# Reading a Nanobody Interface on ThiS, One Design at a Time

Target, sulfur carrier protein ThiS from Planctomycetaceae: MAELNAQQSPGEIVVTINSQERSLPVEMNLTQLIELLKLEPRYLAIELNGQVISRKLHATTRLTEGDVLEVVTLVGGG

Starting design, a nanobody: QVQLQESGGGLVQAGDSLRLSCTTSGSTSSISVMGWFRQAPGEEREFGASIYSGGSTNYADSVKGRFTISRDNAKNTVYLQMNSLKAEDTAVYYCAALVGITPRRGNLFDYWGQGTQVTVSS

Predicted structure:
């Protein structure tokens, strides 16, 4: 049976980041996510659905409903 | 704690241009994303364009190439330049602001304006 209320507002998607569900704007790419999280792209790694996404692909990798991300700080956050 | 006010709507003809403004006041330094949404009669509100605090932008496919979102931080104003308007662009246009990452819910954008009507006659 289909979900009765896969409820989200227009203009948003729901993803999981580091095991926590978050609402994000539609059309967001990974570069924009890093900016929204206020992180330095040179000191992190991103796994998207179990796959490491290299930094050169961040601007062309868009998030979709239900995506699962792990964001890891490479130098221990400072 | 953020107030948004749209202006610039009106009646124009197909092919015309129109510039909408969204002036923000209150705790504006915390705004991470500004967006423009629209709602045509009998339809759900839909995404149009967004601008992030770092300057990057996103557009819905239906307006890409015709609409441009921009920002003047000195005036606390976000603009939507709408070119080559079509009858399908007729809608109430809403400005919205996202302050921070929110927990999962259905209310991503925290603040909304009251809307400005754009009517494009053929």
């Amino acid at each position: 049976m289909a979900e009765l209320n896969a409820q989200q507002s227009p203009g948003e998607i729901v993803v999981t980041i580091n095991s926590q569900e978050r609402s994000l704007p539609v059309e967001m790419n990974l570069t924009q996510l890093i900016e929204l999280l206020k992180l330095e792209p040179r000191y992190l790694a991103i796994e998207l659905n179990g796959q490491v996404i290299s930094r050169k692909l961040h601007a062309t990798t868009r998030l979709t409903e239900g995506d699962v991300l792990e964001v890891v700080t490479l130098v221990g956050g400072g | 704690q953020v107030q948004l006010q749209e202006s610039g709507g009106g009646l124009v003809q197909a092919g015309d241009s129109l510039r909408l403004s969204c002036t923000t006041s209150g705790s504006t330094s915390s705004i991470s994303v500004m967006g423009w949404f629209r709602q045509a009669p009998g339809e759900e509100r839909e995404f149009g364009a967004s601008i992030y605090s770092g300057g990057s932008t996103n557009y819905a496919d239906s307006v890409k190439g015709r609409f441009t979102i921009s920002r003047d931080n000195a005036k606390n104003t976000v603009y939507l330049q709408m070119n080559s308007l079509k009858a399908e662009d007729t809608a109430v246009y809403y400005c919205a602001a996202l302050v921070g990452i929110t927990p999962r819910r259905g209310n991503l954008f925290d603040y909304w304006g009251q809307g400005t009507q754009v009517t494009v006659s053929s």

Structures and outcomes alike are computed here, not measured: a model's judgement of each predicted interface, rather than a laboratory assay, decides how a design fares.

## CDR3 on the target's strands

L98W, R104K and F109V all fall in the binder's CDR3. Leu98 packs against target Pro25 and Leu36. Arg104 packs on target Val14 and Glu21 and forms a salt bridge with Glu21. Phe109 has no lasting contact. What consequence do these mutations have for the binding of the binder to the target?

Prediction: Binding becomes much weaker, and the starting design remains the incumbent. The model cannot place this variant reliably, so there are no new contacts to read. Lys104 keeps the positive charge, so lost charge is not the explanation; the much larger Trp98 may be hard to fit, but no mutation is tested alone.

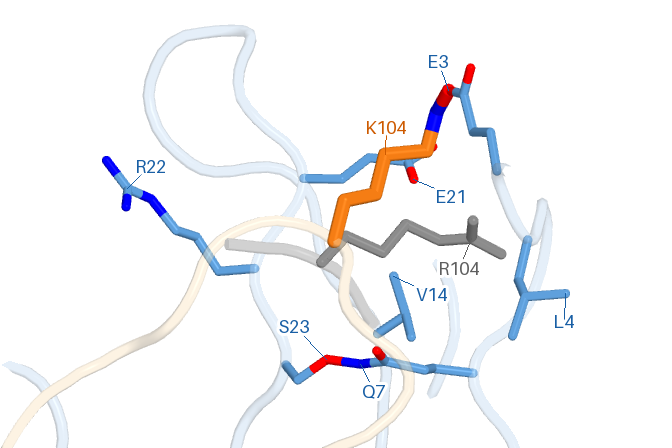
Close-up of R104K, with the old side chain in gray, the new one in orange and the target's residues, including Val14, Glu21 and Arg22, in blue. The close-ups each come from a single predicted structure, whose polar contacts are dashed; the text counts only contacts that most of the models share.

The next design pairs S53A in CDR2 with F109E in CDR3. Ser53 only brushes target Glu35, and Phe109 again has no lasting contact. Does the pair improve binding, or is it a liability?

Prediction: It's a serious liability, and the incumbent stays. The predicted pose is too uncertain to interpret. The old contacts were slight and do not explain so large a loss; exchanging a hydrophobic ring for a negative charge at 109 is the more drastic change, which makes it a suspect only.

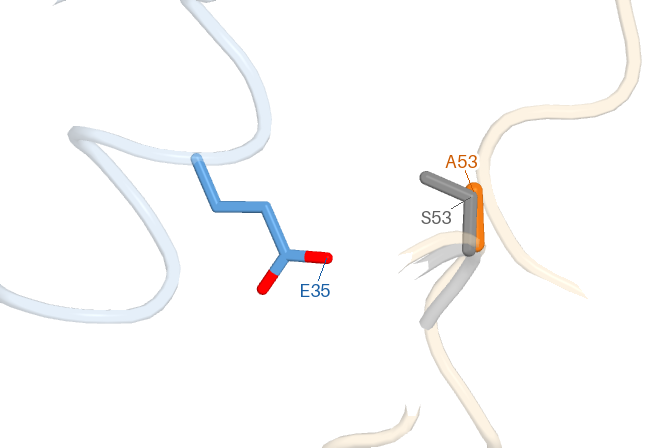
Close-up of S53A, the variant laid onto the earlier design's pose, with target Glu35.

P103V and L108M are both in CDR3. Pro103 sits lightly near target Glu21 and Ser23. Leu108 does more: its backbone hydrogen-bonds to target Glu12, and it packs on Glu12, Ser23, Leu24 and Pro25. Is this variant a stronger binder than the incumbent?

Prediction: No, far weaker, so the incumbent is unchanged. No dependable arrangement emerges for the new side chains. Both replacements are still hydrophobic, and the contacts do not show which one does the harm.

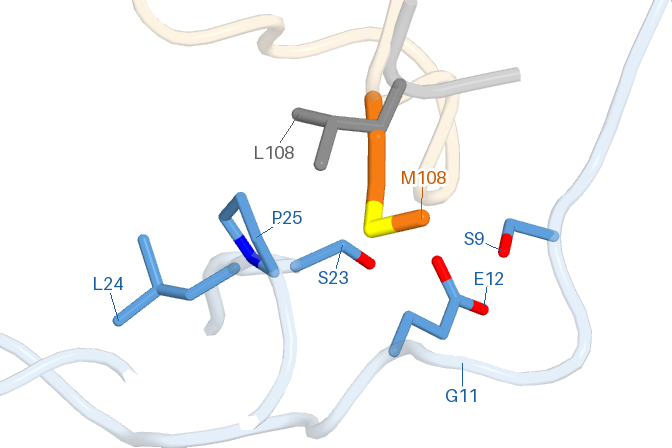
Close-up of L108M, with target Glu12, Ser23, Leu24 and Pro25 among the residues drawn.

## CDR2 along the target's helix

Y52R, S56W and Y59R alter three CDR2 positions. Tyr52 packs on target Met28 and Gln32, Ser56 hydrogen-bonds to and packs on Gln32, and Tyr59 is only loosely near Glu27. What consequence do they have for binding?

Prediction: Binding becomes much weaker, and the design is set aside. The model loses confidence in how the partners meet. A likely factor is size, since tryptophan is far bulkier than the serine it replaces, but the two new arginines cannot be ruled out.

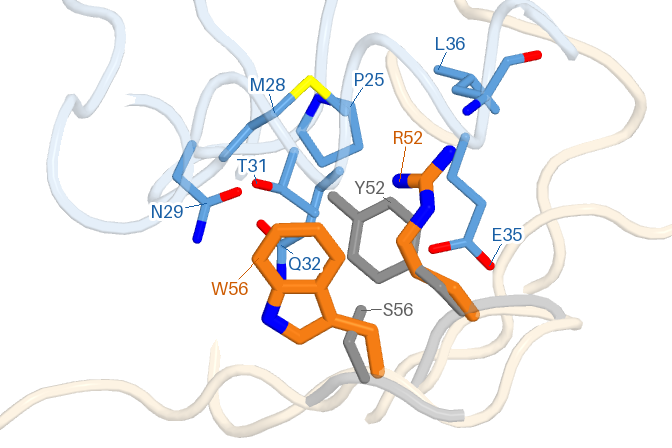
Close-up of Y52R and S56W, the variant laid onto the earlier design's pose, with target Met28, Gln32 and Glu35 among the residues drawn.

S53G and G54S change neighbouring CDR2 residues. Ser53 lies just within reach of target Glu35, while Gly54 hydrogen-bonds to Glu35 through its backbone. Do these mutations improve binding, or are they a liability?

Prediction: They improve binding, and this design becomes the incumbent. Gly53 now makes a backbone hydrogen bond to target Glu35. Ser54 keeps the backbone bond and adds one from its side chain. A small polar group probably suits the charged Glu35. One blemish is that binder Lys64 now sits close to target Arg62, which has the same charge.

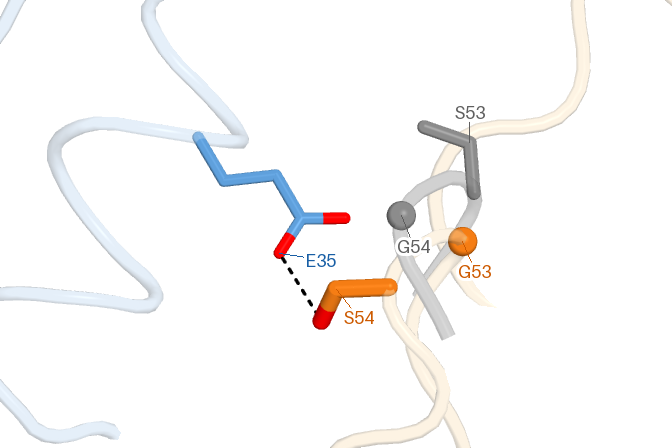
Close-up of S53G and G54S, with target Glu35.

## All three loops

S32D is in CDR1, Y52N in CDR2 and R104Y in CDR3. Ser32 lies lightly against target Leu36 and Lys38. Tyr52 packs on Met28, Gln32 and Glu35, and Arg104 packs on Val14 and Glu21 with a salt bridge to Glu21. Is this variant a stronger binder than the incumbent?

Prediction: No, far weaker; the incumbent holds. The modelled complex is not settled enough to give contacts. Asparagine is smaller and more polar than tyrosine, so lost packing at 52 is a plausible part of the cost, though three changes are mixed together.

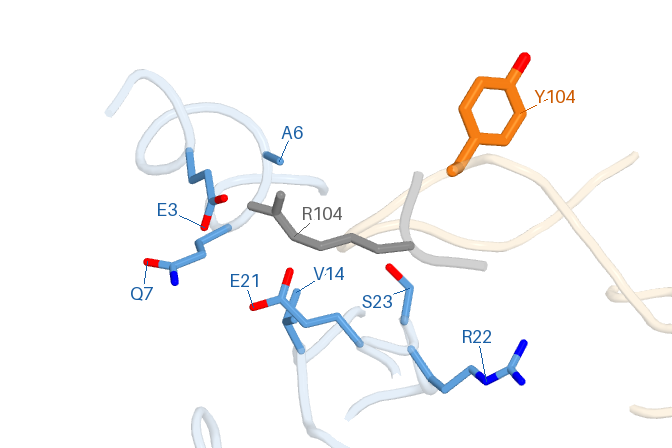
Close-up of R104Y, the variant laid onto the earlier design's pose, with target Val14, Glu21 and Arg22 among the residues drawn.

S54D is in CDR2 and I101L in CDR3. Ser54 hydrogen-bonds to target Glu35 through both backbone and side chain. Ile101 packs on Arg22, Leu24, Leu36 and Leu37. What consequence does this pair have for binding?

Prediction: Binding becomes much weaker, and neither mutation is carried forward. The new contacts cannot be read with any assurance. Asp54 would place a negative charge by the negative Glu35, a likely source of repulsion, whereas leucine closely resembles isoleucine. Still, the two are not separated.

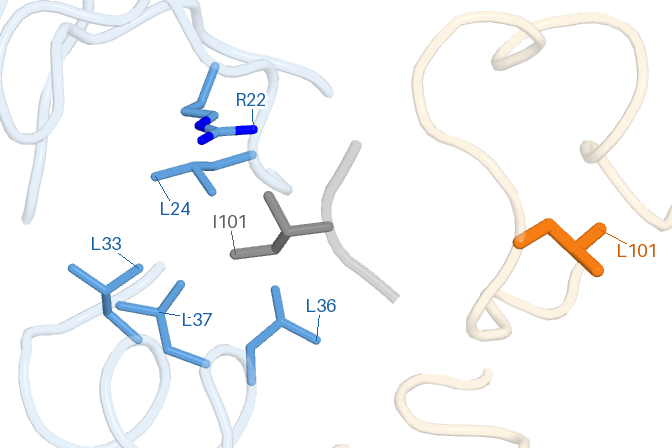
Close-up of I101L, the variant laid onto the earlier design's pose, with target Arg22, Leu24, Leu36 and Leu37 among the residues drawn.

N58S is in CDR2 and N107F in CDR3. Asn58 packs on target Glu27, and its side chain hydrogen-bonds to Glu27's backbone and to Gln32. Asn107 has only slight contact with Ser9 and Glu12. Do these mutations improve binding, or are they a liability?

Prediction: They're a liability, and the incumbent stays. Ser58 keeps every listed contact of Asn58. Phe107 merely skirts target Gln8, while Leu98 loses its packing on Pro25 and Arg104 its packing on Val14. The bulky Phe107 may disturb CDR3, though this remains an inference.

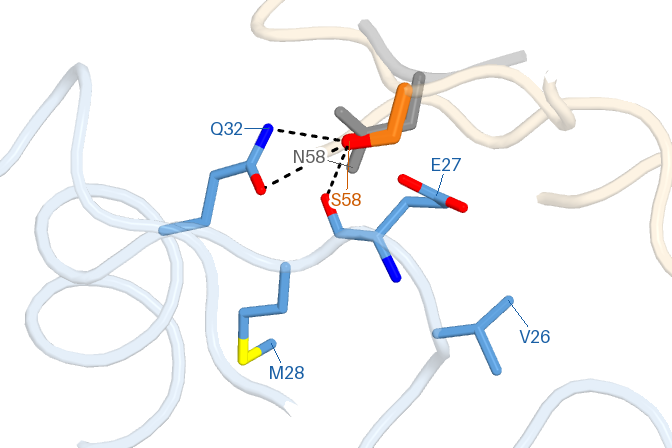
Close-up of N58S, with target Val26, Glu27, Met28 and Gln32.

Y52F and S54A are in CDR2, F109Y in CDR3. Tyr52 packs on target Met28, Gln32 and Glu35. Ser54 makes its backbone and side-chain hydrogen bonds to Glu35, and Phe109 passes near Gly11. Is this variant a stronger binder than the incumbent?

Prediction: Yes, stronger, and it becomes the incumbent. Phe52 keeps Tyr52's contacts and adds Pro25, Ala54 retains only the backbone bond, and Tyr109 lies near Gly11 and Pro25. There are losses too: Asn58's bond to the backbone of Glu27, and Arg104's packing on Val14 and salt bridge with Glu21. The more hydrophobic Phe52 probably suits Met28 and Pro25, but the gain belongs to the set.

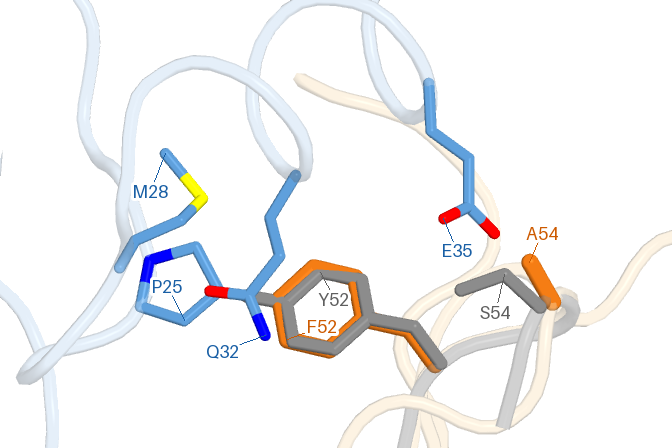
Close-up of Y52F and S54A, with target Pro25, Met28, Gln32 and Glu35.

## The middle of CDR3 and its surroundings

I101W, T102Q and N107A are all in CDR3. Ile101 packs on target Arg22 and Leu36, Thr102 grazes Arg22 and Ser23, and Asn107 makes a backbone hydrogen bond to Ser9. What consequence do these mutations have for binding?

Prediction: Binding becomes weaker, and the incumbent is kept. Yet Trp101 gains contacts, packing on target Ile17, Arg22, Leu24, Leu36 and Leu37, with a side-chain hydrogen bond to Ser23's backbone. Gln102 has no lasting contact, and Ala107 trades the bond to Ser9 for a slight approach to Gln7. That lost bond may matter, but more contact at one position clearly does not ensure a better design.

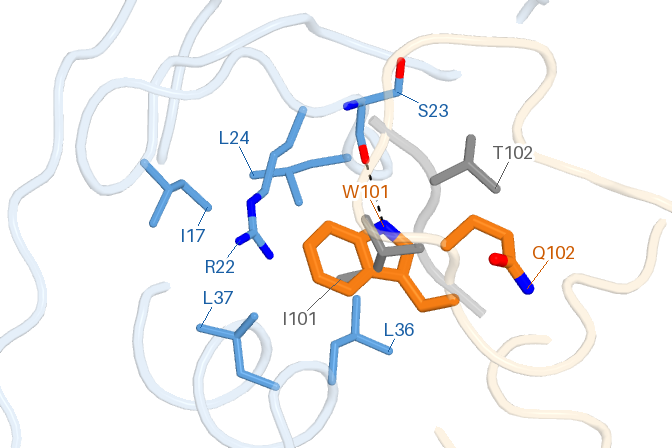
Close-up of I101W and T102Q, with target Ile17, Arg22, Ser23, Leu24, Leu36 and Leu37.

F52N and T57S are in CDR2, R104L in CDR3. Phe52 packs on target Pro25, Met28, Gln32 and Glu35. Thr57 is at the margin of Gln32, and Arg104 has a backbone hydrogen bond to Ser23. Do these mutations improve binding, or are they a liability?

Prediction: They're a severe liability, and the incumbent is unchanged. The model offers no trustworthy pose. Loss of the hydrophobic ring at 52 is a reasonable suspect, as Asn52 also fared badly earlier in other company.

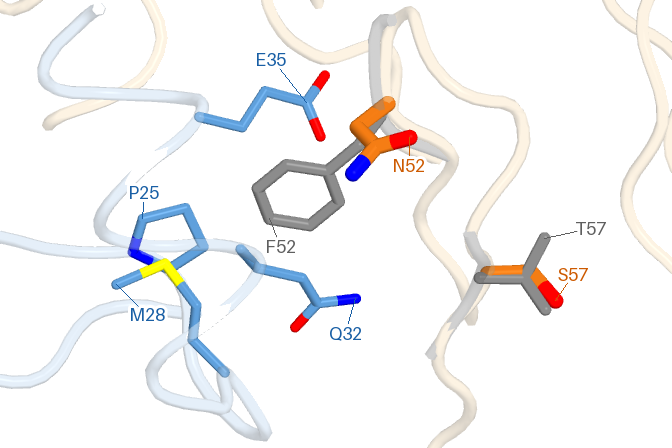
Close-up of F52N and T57S, the variant laid onto the earlier design's pose, with target Pro25, Met28, Gln32 and Glu35.

G53Y is in CDR2; I101P and R105G are in CDR3. Gly53 makes a backbone hydrogen bond to target Glu35, and Ile101 packs on Arg22 and Leu36. Arg105 packs on Val14 and forms a salt bridge with Glu65. Is this variant a stronger binder than the incumbent?

Prediction: No, weaker, and it is not carried forward. Tyr53 keeps the backbone bond, but Pro101 sits only loosely near Arg22, Leu36 and Leu37, and Gly105 near Ser23. Arg104 gains packing on Glu21, while Phe52 loses Pro25. Glycine has no side chain to replace Arg105's salt bridge, a probable part of the loss.

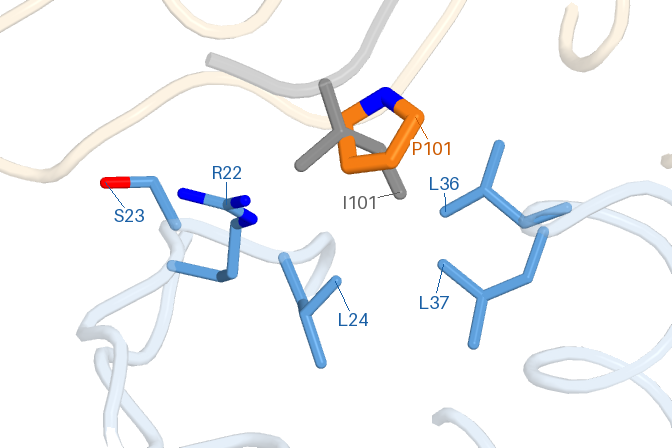
Close-up of I101P, with target Arg22, Ser23, Leu24, Leu36 and Leu37.

## CDR2 and CDR1 around Glu35 and Leu36

F52Y, A54E and S56G are all in CDR2. Phe52 packs on target Pro25, Met28, Gln32 and Glu35, Ala54 makes a backbone hydrogen bond to Glu35, and Ser56 hydrogen-bonds to and packs on Gln32. What consequence do they have for binding?

Prediction: Binding becomes much weaker, and the incumbent remains. The interface is no longer predicted clearly. Tyr52 served in earlier incumbents, so Glu54, a negative charge beside the negative Glu35, is a likelier culprit, with Gly56 also possible.

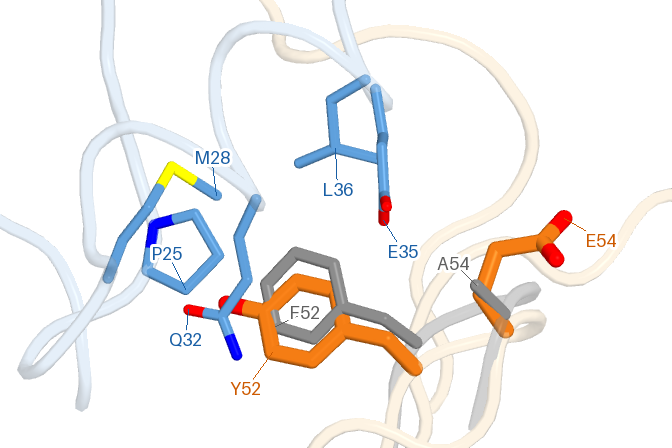
Close-up of F52Y and A54E, with target Pro25, Met28, Gln32, Glu35 and Leu36.

S32Q is in CDR1, A54S in CDR2 and T102G in CDR3. Ser32 rests lightly by target Leu36 and Lys38, Ala54 has its backbone hydrogen bond to Glu35, and Thr102 is marginally close to Arg22 and Ser23. Do these mutations improve binding, or are they a liability?

Prediction: They improve binding, and the design becomes the incumbent. The binder's Gln32 packs on target Leu36 and its side chain hydrogen-bonds to that residue's backbone. Ser54 restores the side-chain bond to Glu35, and Gly102 stays slightly near Glu21, Arg22 and Ser23. Gly106 gains a backbone bond to Ser9, while Phe52 loses Pro25. Glutamine's longer polar side chain probably helps, though the credit is shared.

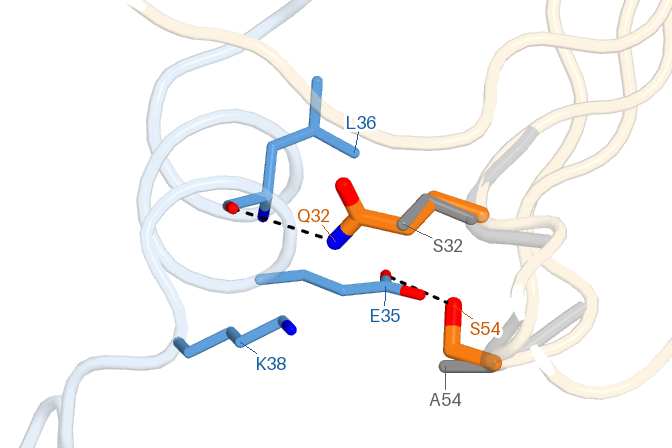
Close-up of S32Q and A54S, with target Glu35, Leu36 and Lys38.

## CDR2 beside CDR3

F52G and N58R are in CDR2, L98Q in CDR3. Phe52 packs on target Met28, Gln32, Glu35 and Leu36. Asn58 packs on Glu27 and hydrogen-bonds to Gln32, and Leu98 packs on Pro25. Is this variant a stronger binder than the incumbent?

Prediction: No, far weaker; the incumbent stands. The pose is too doubtful to list contacts. Glycine removes the whole hydrophobic side chain at 52, which likely contributes, alongside two other substantial changes.

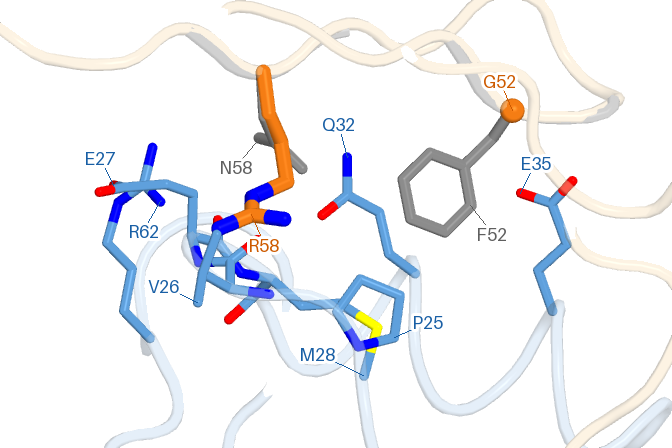
Close-up of F52G and N58R, the variant laid onto the earlier design's pose, with target Met28, Gln32, Glu35 and Arg62 among the residues drawn.

Q32D is in CDR1, N58H in CDR2 and N107S in CDR3. The binder's Gln32 packs on target Leu36 and hydrogen-bonds to its backbone. Asn58 packs on Glu27 and hydrogen-bonds to target Gln32, and Asn107 is faintly in touch with Ser9 and Glu12. What consequence do these mutations have for binding?

Prediction: Binding becomes much weaker, and all three are dropped. The model gives no firm view of the altered interface. Aspartate is shorter than glutamine and charged, so it may not replace Gln32's contacts, but the trial does not isolate it.

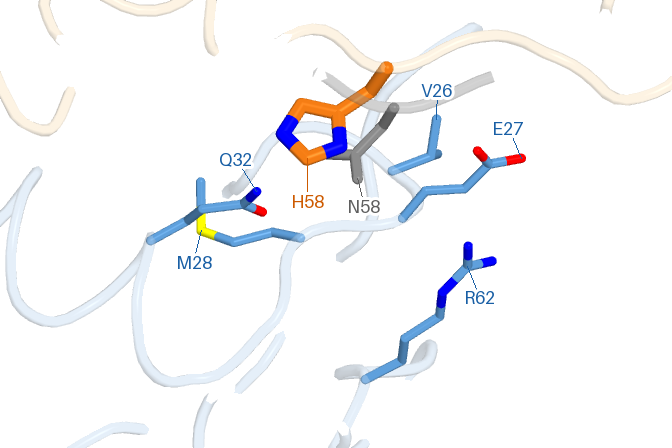
Close-up of N58H, with target Val26, Glu27, Met28, Gln32 and Arg62.

S56K is in CDR2 and L98Y in CDR3. Ser56 hydrogen-bonds to target Gln32, and Leu98 packs on Pro25. Does the pair improve binding, or is it a liability?

Prediction: It's a major liability, and the incumbent is retained. Confidence in the docked arrangement disappears. Both new side chains are larger than the old ones, so crowding is possible, but the contacts do not say which matters.

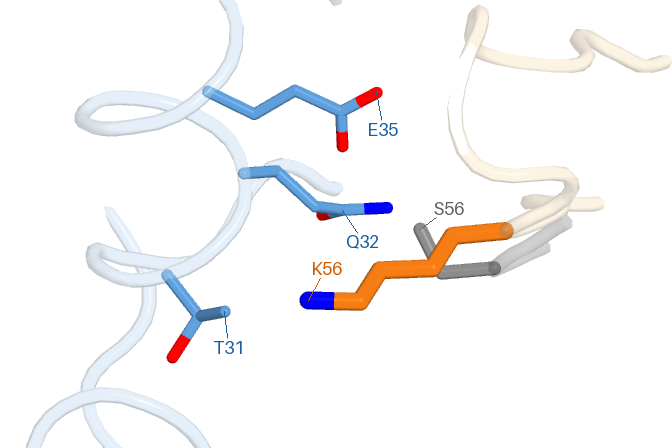
Close-up of S56K, with target Thr31, Gln32 and Glu35.

F52L is in CDR2 and L108M in CDR3. Phe52 packs on target Met28, Gln32, Glu35 and Leu36, and Leu108 on Glu12, Ser23, Leu24 and Pro25. Is this variant a stronger binder than the incumbent?

Prediction: No, far weaker, and the incumbent stays. Leu52 keeps all four contacts. Met108 gains a backbone hydrogen bond to Glu12 but packs on that residue alone, and binder Phe37 and Trp112 lose their packing on Pro10. The losses point towards 108 rather than 52, without proving it.

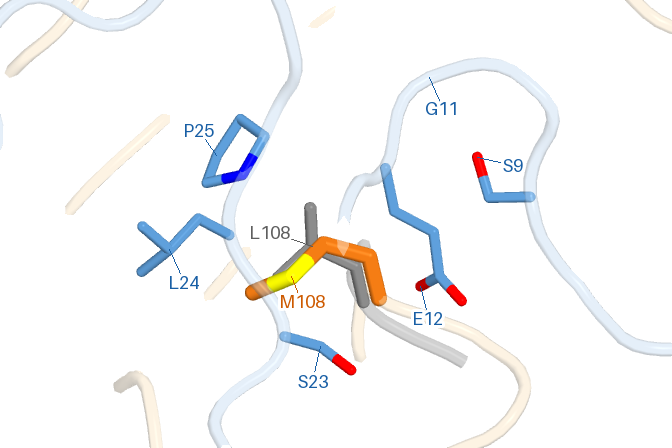
Close-up of L108M, with target Glu12, Ser23, Leu24 and Pro25 among the residues drawn.

## The overall best

The best design is the one that introduced S32Q, A54S and T102G. Relative to the start it carries S32Q, Y52F, S53G, G54S, T102G and F109Y, and it is predicted to bind far more strongly, through a confidently modelled interface.

Final design: QVQLQESGGGLVQAGDSLRLSCTTSGSTSSIQVMGWFRQAPGEEREFGASIFGSGSTNYADSVKGRFTISRDNAKNTVYLQMNSLKAEDTAVYYCAALVGIGPRRGNLYDYWGQGTQVTVSS

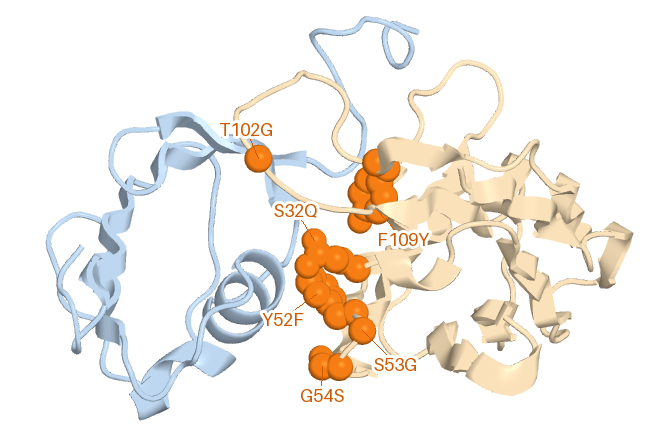
The whole final complex, with the target in pale blue, the binder in pale orange and the side chains that differ from the start as orange spheres.

## What this target wants from a binder

The predictions favor an aromatic residue at binder position 52, against target Met28, Gln32 and Glu35. Phe and Tyr both appear in incumbents, while designs with Asn, Arg or Gly there fare much worse. Leu keeps the contacts, but its only trial is clouded by L108M.

Beside target Glu35, they favor Gly53 and a small residue at 54. Serine adds a side-chain hydrogen bond, and alanine is tolerated in one improved set. Acidic residues at 54 are best avoided: both designs carrying one fail badly, as like charges would suggest. Nearby, Ser56 and Asn58 are worth keeping for their bonds to target Gln32, since every design that changes them loses ground, always with other mutations present. At 32, glutamine looks useful against target Leu36, and aspartate looks risky.

In CDR3, the safest hydrophobic choices are Leu98 and Leu108 around target Pro25, and Ile101 near Leu36. No replacement tried at these positions succeeds, even Trp101 with its added contacts. Arg104 suits the acidic Glu21, and all its replacements sit in much weaker designs, yet one improved design loses that salt bridge, so the bond itself may not be essential. Changes at Asn107 also coincide with losses, and the neighbouring Gly106 offers a backbone bond to Ser9. At 109, an aromatic residue is the sensible choice.

Most of these mutations were tried in company, so each preference is a lead to test singly, not a settled rule.